# Side-chain swaps in a minibinder against a NinB family protein

The binder covers a mixed surface on its target, a NinB family protein: a loop rich in arginine and lysine, a helix with exposed nonpolar side chains, and a polar patch beside them. The binder is a helical protein of 80 residues.

Target sequence: MNRDTFPTRRILLRTEMQRHAAHAMINSMPLDDSKPLEIIGREEAKARKLDQNALMWVGPLADIAQQAYHQGRTYSAEIWHELFKVMYLPEDDDPEINLLVKEGYRKWDYLPNGDRICVGSTTKLTVTGFSRYLEQVQAHGASMGVIFHANPRERMAR

Starting binder: SEEKERLLEIAKELYEKFQKYKDKIGNKEMKENAEKFIEELKEIIKDMDDYGEEDIEQIKENIANMSEFFNVIVKSIESR

Computed backbone of the complex, before any changes:
């Protein structure tokens, strides 16, 4: 049975209320021998995770730039990025647009000759909007045979 | 600790590298992300004494990823 990806959740254990919430979370977590979930107990950390938009450049975009061929050649991460923005950034008339983008977002602007250009930025996507965008980028790369690496050390080992 | 002293030195060196190159970045989104990492490095440097053992693996991972992003920046600039 294919389960959906379980979203990461963090519960601080300060009160009995939070202890009960942690038990409820664990009780609702699926058991899957082939795709298990992990529980970690530790001190509350002060260090933060890095911005996922920035990490796209060292992960998925780097893998695509290194591995994908189109018409006999490779293209830089920057060129792929411009293509994927055209293809996968949310359209301004998307019915869910308010969930996907931050204030000030616009995908298209128009040149004097009537042609449109993409002026959208992935830095203007919400967490949800960016996750949806990145899934499409990764699916595109996979369709071209790209193998995505979990960290820089795996990519460098090639 | 000795590990925190090493990480602090690495963070400061990386901060200086980003500062040196940030105005040469042509891609707008790459530049915005570089500026975010400059701010992240400033926070790491400022807060290093306050980090405990529980923070060290995340700090090491963050520094490694930011260092790799710097390499992406240099490659982009040099291939112009």
């Amino acid at each position: 049975m294919n389960r959906d990806t379980f979203p990461t959740r963090r519960i601080l254990l300060r009160t009995e209320m939070q202890r009960h919430a942690a038990h409820a979370m664990i009780n609702s977590m699926p058991l899957d021998d082939s795709k298990p979930l992990e529980i970690i107990g530790r001190e509350e950390a002060k260090a933060r995770k890095l911005d996922q938009n920035a990490l796209m450049w060292v992960g998925p975009l780097a893998d695509i730039a290194q591995q994908a061929y189109h018409q006999g050649r490779t293209y830089s991460a920057e060129i792929w990025h411009e293509l994927f923005k055209v293809m996968y950034l949310p359209e301004d008339d998307d019915p869910e647009i308010n969930l996907l983008v931050k204030e000030g977002y616009r995908k298209w602007d128009y040149l004097p000759n009537g042609d449109r250009i993409c002026v959208g930025s992935t830095t203007k996507l919400t967490v949800t909007g960016f996750s949806r965008y990145l899934e499409q980028v990764q699916a595109h790369g996979a369709s071209m045979g790209v193998i995505f690496h979990a960290n820089p050390r795996e990519r460098m080992a090639r | 600790s000795e590990e925190k002293e090493r990480l602090l030195e690495i963070a400061k060196e990386l901060y200086e590298k980003f500062q040196k190159y940030k105005d040469k970045i042509g891609n707008k989104e790459m530049k915005e992300n570089a500026e975010k990492f400059i701010e992240e490095l400033k926070e790491i440097i400022k807060d290093m004494d306050d980090y405990g053992e529980e923070d060290i693996e995340q700090i090491k991972e963050n520094i490694a990823n930011m260092s790799e992003f710097f390499n992406v920046i240099v490659k982009s600039i040099e291939s112009r």

Every structure here, and every gain, loss or tie, is computed rather than measured. Each mutant is built on and compared with the incumbent, the best design so far. Swaps always refer to binder residues.

## N33T/E40Q

In the binder's second helix, N33 hydrogen-bonds to target N53 and touches A54, while E40 pairs with target R48 and touches L50. Predicted affinity holds level, and the starting design stays. T33 keeps only target A54, and Q40 loses the salt bridge. New hydrogen bonds from binder N27 to target E78 and E82 may compensate.

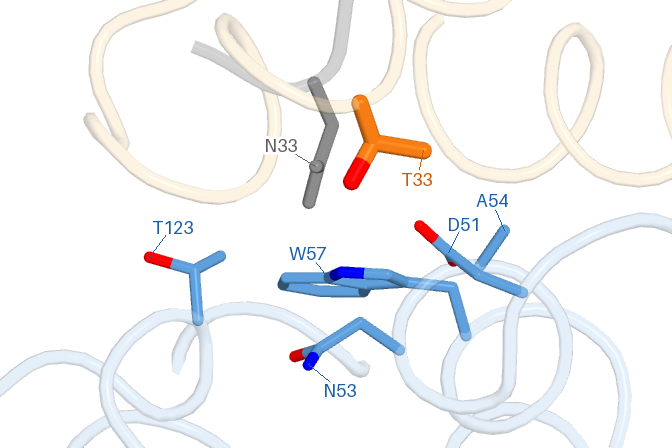
N33T near target N53 and A54, with the old side chain gray, the new one orange and target residues blue. Here and below, any dashes link polar atoms that lie close in one sampled model; the discussion ignores those that don't recur across predictions.

## E32H/N62Y

Binder E32 hydrogen-bonds to target T123. N62, in the third helix, bonds to the backbone of target R48 and touches L50. The mutant comes out far behind in the prediction. H32 finds no lasting partner, and Y62 lies along target R48, K49 and L50 without the backbone bond, which a small amide may be better shaped to make.

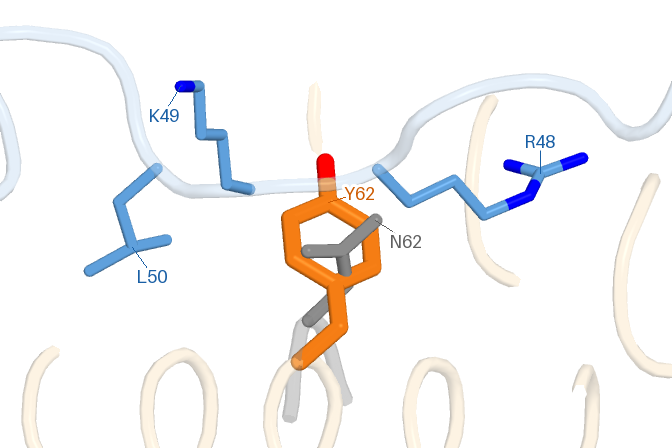
N62Y beside target R48, K49 and L50.

## M30P/E32A/E54D

Binder M30 rests against target W57 and E78, E32 bonds to target T123, and the loop residue E54 touches target E43 and A45. The predicted effect is negative. P30 retains only target W57, while A32 and D54 make no stable contact. Proline lacks a backbone NH and may also strain the second helix.

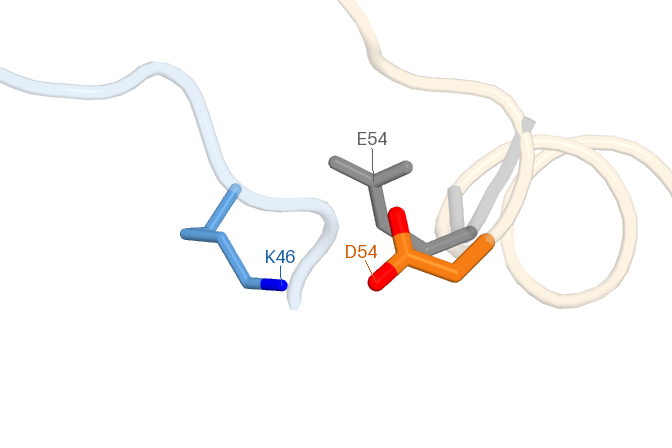
E54D near target K46, with the old binder overlaid on the new pose.

## N27I/D55W

Both positions lie in binder loops. N27 grazes target W57, E78 and E82, while D55 touches target A45 through A47 and bonds to the backbone of K46 and A47. Computed binding goes down sharply. The mutant cannot be placed reliably, so its contacts are unknown. A bulky indole seems a poor substitute for a small carboxylate against exposed backbone.

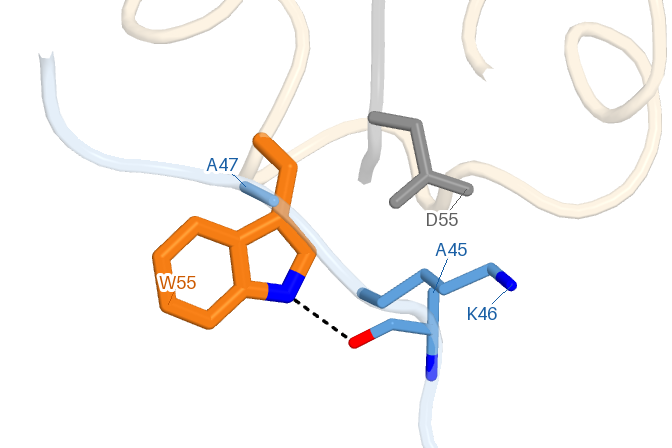
D55W with target A45, K46 and A47.

## E32Y/Q58V/S76K

Binder E32 bonds to target T123. In the third helix, Q58 lies against target A47 through K49, and S76 bonds to target E78. The result is a predicted loss. Y32 and V58 keep their neighbors, though Y32 makes no hydrogen bond, and K76 forms a salt bridge with target E78. That pair may be worth little, since binder M30 loses its contact with the same glutamate.

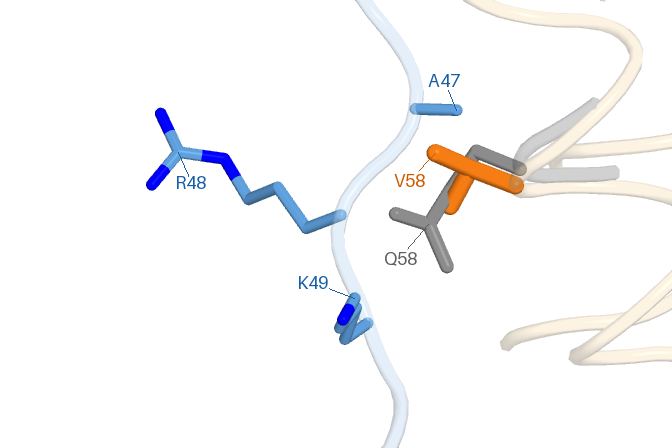
Q58V against target A47, R48 and K49.

## E29I/E40P/D50T

Binder E29 hydrogen-bonds to target H81, S121 and the T122 backbone, and pairs with K85. Binder E40 pairs with target R48, and D50 brushes target K46. Predicted affinity falls steeply, and no dependable pose emerges. Isoleucine cannot make the glutamate's polar bonds and proline tends to break helices, so either could be responsible.

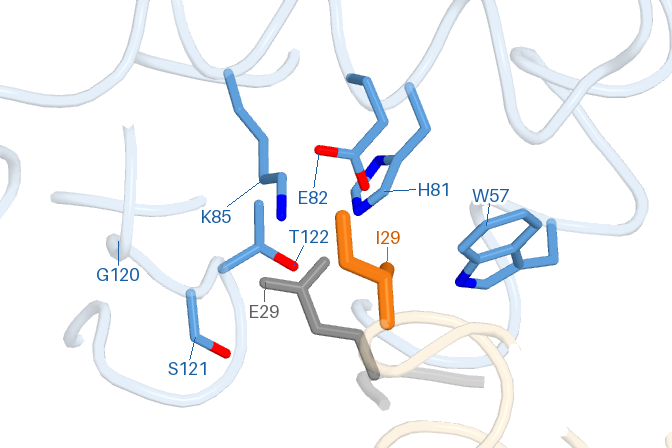
E29I near target H81, K85 and S121, with the mutant overlaid on the earlier pose.

## E29Y/E54D/Q58M

Binder E29 sits among target H81, K85 and S121, E54 touches target E43 and A45, and Q58 lines target A47 through K49. This brings a large predicted loss. Y29 leans on target W57 and H81 with no hydrogen bonds or salt bridge. M58 keeps the old neighbors, and D54 only skims target R42. The vanished polar network is the likeliest cost.

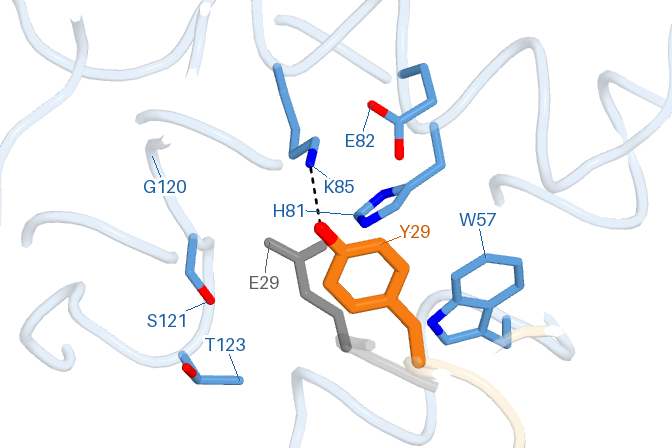
E29Y among target W57, H81, K85 and S121.

## Y51M/E54N/E68W

Binder Y51 covers target K46 and A47, and E54 touches target E43 and A45. E68, in the third helix, meets target V58 and pairs with R155. The predicted effect is strongly negative. M51 keeps only target K46, and N54 hardly reaches target R42. W68 retains target V58 and bonds to the P152 backbone, which apparently does not repay the lost salt bridge and loop contacts.

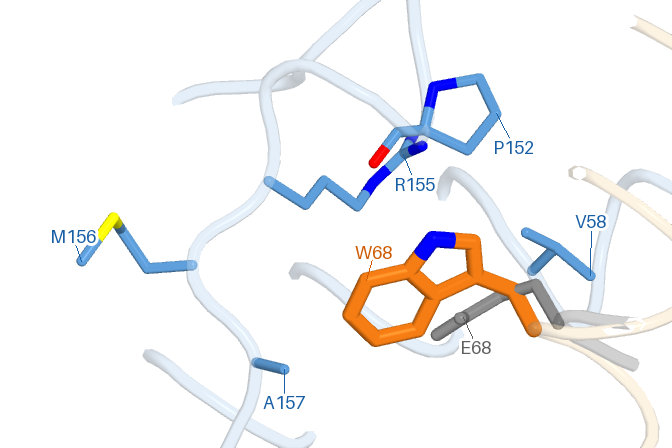
E68W near target V58, P152 and R155.

## N27D/E32F/N62Y

Binder N27 grazes target W57, E78 and E82, E32 bonds to target T123, and N62 bonds to the target R48 backbone. Computed binding goes down by a wide margin. D27 brings a negative charge close to target E82, F32 merely touches target T123, and Y62 again lacks the backbone bond. Repulsion and missing hydrogen bonds could both contribute.

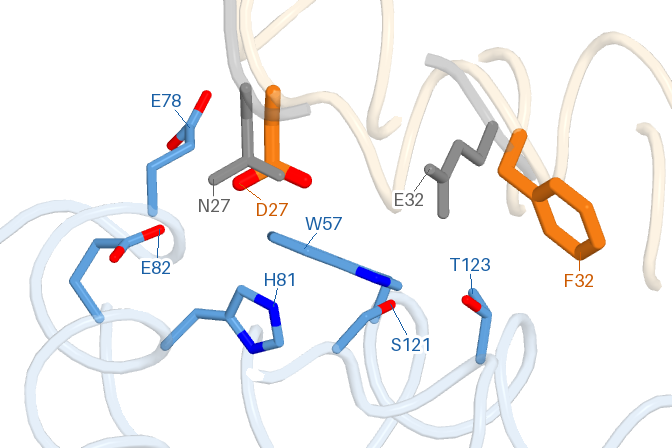
N27D and E32F with target W57, E78, E82 and T123.

## E29I/N62D/S76D

Binder E29 bonds to target H81 and S121 and pairs with K85. N62 bonds to the target R48 backbone, and S76 to target E78. The mutant comes out far behind in the prediction, its placement too uncertain to read. I29 cannot keep the polar network, D62 lacks the amide's hydrogen-bond donor, and D76 would probably face another acid.

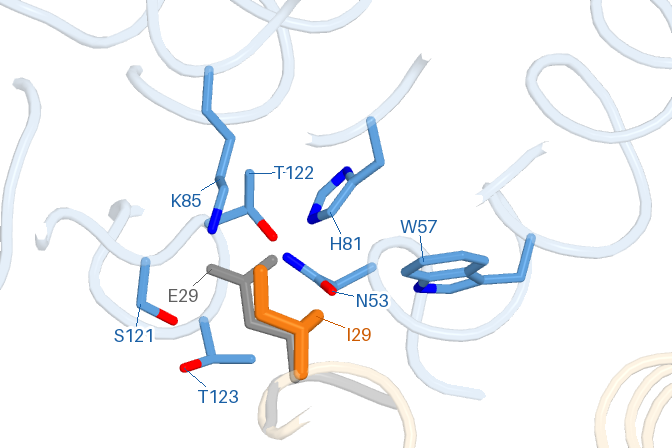
E29I beside target H81, K85 and S121, with the mutant superposed on the earlier pose.

## E54L/D55Y

Binder E54 touches target E43 and A45, and its neighbor D55 bonds to the backbone of target K46 and A47. Predicted affinity falls. L54 moves to target T8 and R10, while Y55 bonds to target R10 and the A45 backbone. Binder Y51 and Q58 both let go of target A47, suggesting that the new contacts come at the expense of the existing fit.

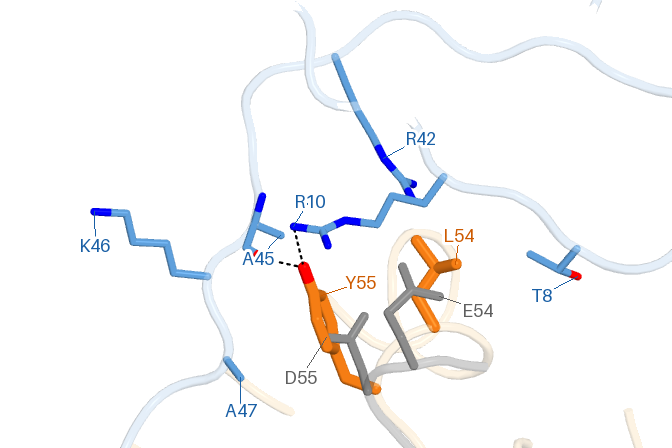
D55Y and E54L near target R10, A45 and A47, with the old binder overlaid on the new pose.

## N33T/D49E

Binder N33 bonds to target N53 and touches A54, while D49, also in the second helix, has no regular partner on the target. The result is a predicted gain, and this mutant becomes the incumbent. T33 touches only target A54, and E49 stays unengaged. Elsewhere, binder K28 gains a bond to the target V119 backbone and E32 gains one to target S121. The swapped residues' own contacts do not explain the gain, and N33T earlier gave a tie alongside E40Q.

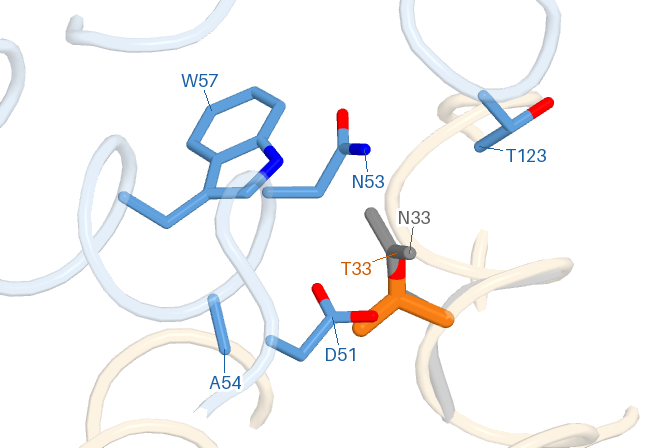
N33T beside target N53, A54 and W57.

## N27W/D50N

In the new incumbent, N27 touches target W57 and bonds to E82, while D50 brushes target K46. Computed binding goes down. W27 bonds to target E78 and spreads over I79 and E82, and N50 remains marginal. Binder K28 loses its bond to target V119, so the large ring may disturb the loop.

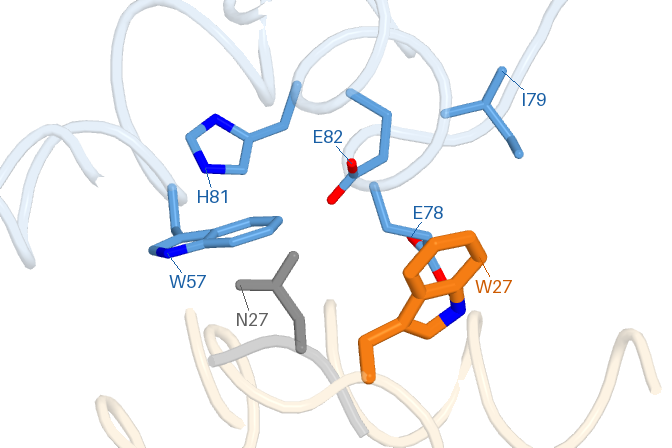
N27W near target E78, I79 and E82.

## N27W/D50N/V72I

Binder N27 meets target W57 and E82, D50 skims target K46, and V72, in the third helix, rests on target W57 and V58. The predicted effect is again negative. W27 and N50 behave as before, I72 keeps only target V58, and the pose shifts. The added methylene does not rescue the pair and may fit poorly beside target W57.

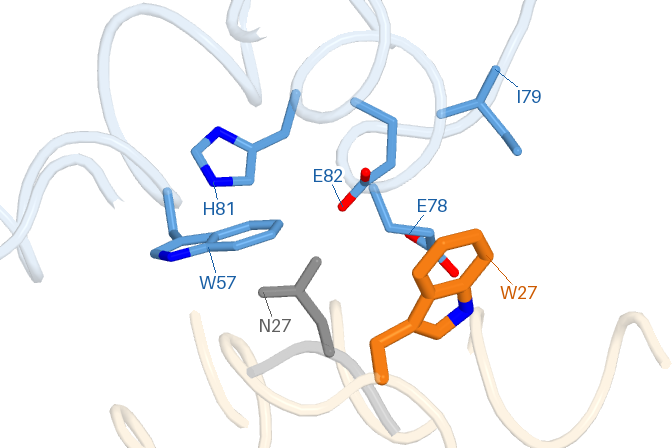
N27W with target W57, E78, I79 and E82.

## E29D/E40Q/I59V

Binder E29 bonds to target H81 and S121 and pairs with K85. E40 touches target R48, and I59, in the third helix, touches target A47. Computed binding is essentially unchanged, so the incumbent stays. D29 preserves those hydrogen bonds and the salt bridge, suggesting that the carboxylate matters more than its reach. Q40 and V59 largely withdraw, while binder E43 and D47 gain salt bridges to target K46 and R48, respectively.

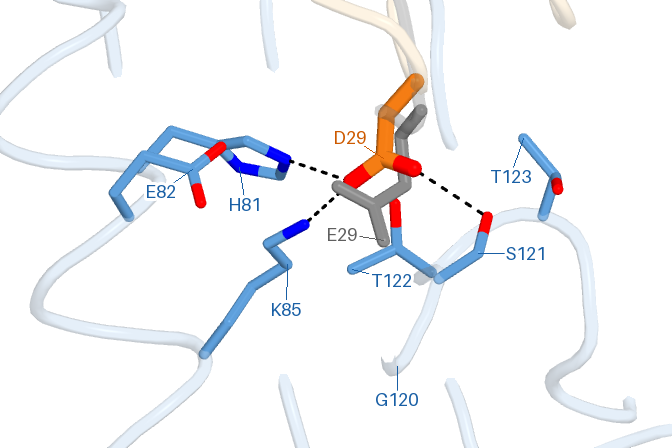
E29D among target H81, K85 and S121.

## E32H/D55Y/E61D

Binder E32 bonds to target S121 and T123, D55 bonds to the target A47 backbone, and E61, in the third helix, grazes target L50. The mutant comes out behind in the prediction. H32 only touches target T123, Y55 bonds to target R48, and D61 pairs with target R153. Binder K28 also approaches target K85, and that repulsion may add to the cost of the lost bonds.

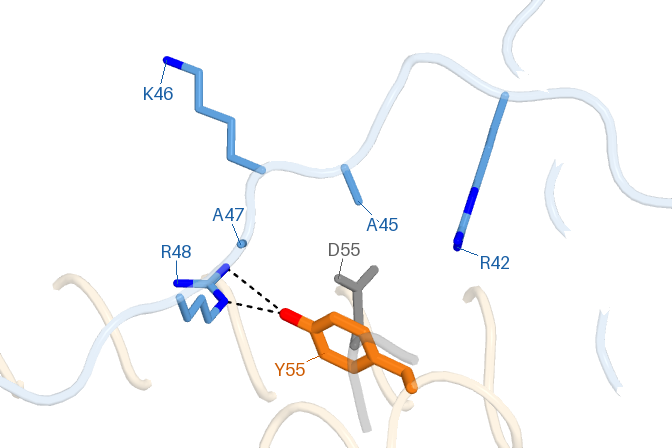
D55Y near target K46, A47 and R48.

## E29D/E32L/E54D

Binder E29 engages target H81, K85 and S121, E32 bonds to target S121 and T123, and E54 has no lasting contact. Predicted affinity rises, and the mutant becomes the incumbent. D29 keeps the polar network, L32 rests against target T123, and D54 pairs with target R10 and R42. Binder E43 and D47 also pair with target K46 and R48. Better charge matching is a plausible reason, but no swap earns sole credit: E54D made no such bridges in the earlier mutants that carried it.

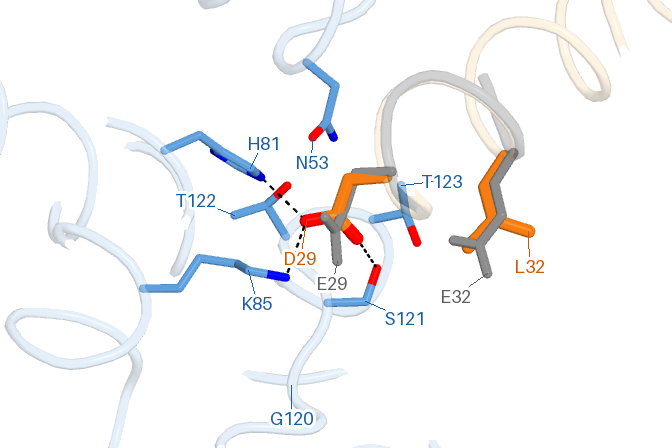
E29D and E32L beside target H81, K85, S121 and T123.

## E61D/V72L

Binder E61 now touches target L50, and V72 sits on target W57 and V58. A large predicted loss follows. D61 leaves target L50 to pair with R153, L72 keeps only target W57, and binder N62 loses its hold on target R48. As with isoleucine, a larger residue at binder position 72 retains just one of valine's neighbors, which hints at a tight fit.

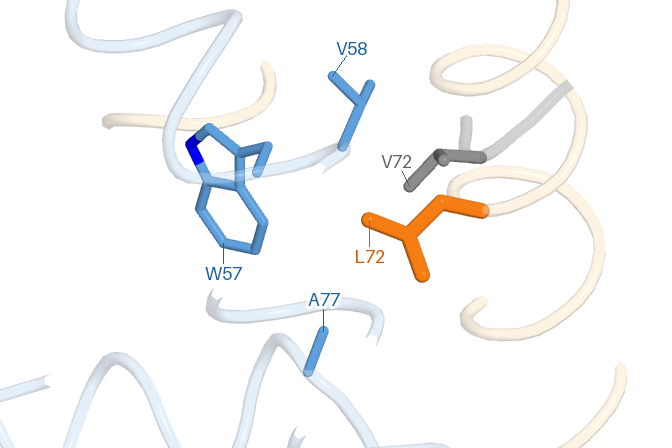
V72L near target W57 and V58.

## D29H/K36I/Q58H

Binder D29 engages target H81, K85 and S121, K36 pairs with target D51, and Q58 bonds to the target R48 backbone. Computed binding goes down heavily, with no trustworthy pose to inspect. H29 and I36 cannot reproduce the original salt bridges, a likely cost, though the three swaps cannot be separated.

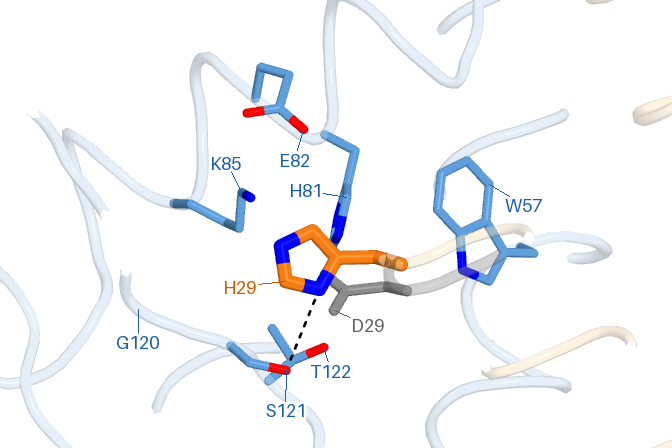
D29H with target H81, E82, K85 and S121.

## The final design and what the target favors

The best design carries E29D/E32L/N33T/D49E/E54D. It comes out far ahead of the start in the prediction, with a confidently modelled interface.

Final binder: SEEKERLLEIAKELYEKFQKYKDKIGNKDMKLTAEKFIEELKEIIKDMEDYGEDDIEQIKENIANMSEFFNVIVKSIESR

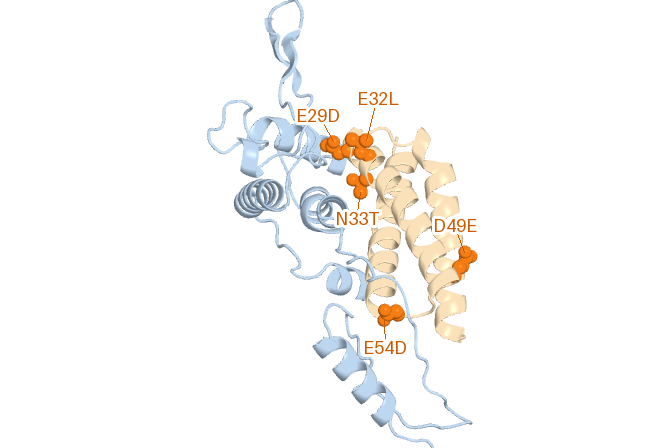
The final complex, with the target pale blue, the binder pale orange and side chains that differ from the start as orange spheres.

The predictions favor a carboxylate at binder position 29, facing target H81, K85 and S121. Aspartate and glutamate both serve, while every mutant with isoleucine, tyrosine or histidine there shows a large predicted loss. At binder position 32, leucine is accommodated against target T123, whereas mutants with alanine or a ring fall behind.

Along the target's basic surface, the favored design places binder acids at 43, 47 and 54 opposite target K46, R48 and R10/R42. The amides of binder Q58 and N62 hold the target R48 backbone. Binder M30, F37, F69 and V72 supply nonpolar cover for target A54, W57 and V58, with valine apparently the best tested size at 72. At the edges, binder K36 pairs with target D51, S76 bonds to target E78, and N27 bonds to target E82.

The predictions argue against helix prolines, bulky residues at binder positions 27, 55 and 62, and added acids near target E78 and E82. They also suggest that a new salt bridge is no help when it displaces established contacts. Because the swaps come in groups, these preferences remain inferences, firmest where the same pattern recurs.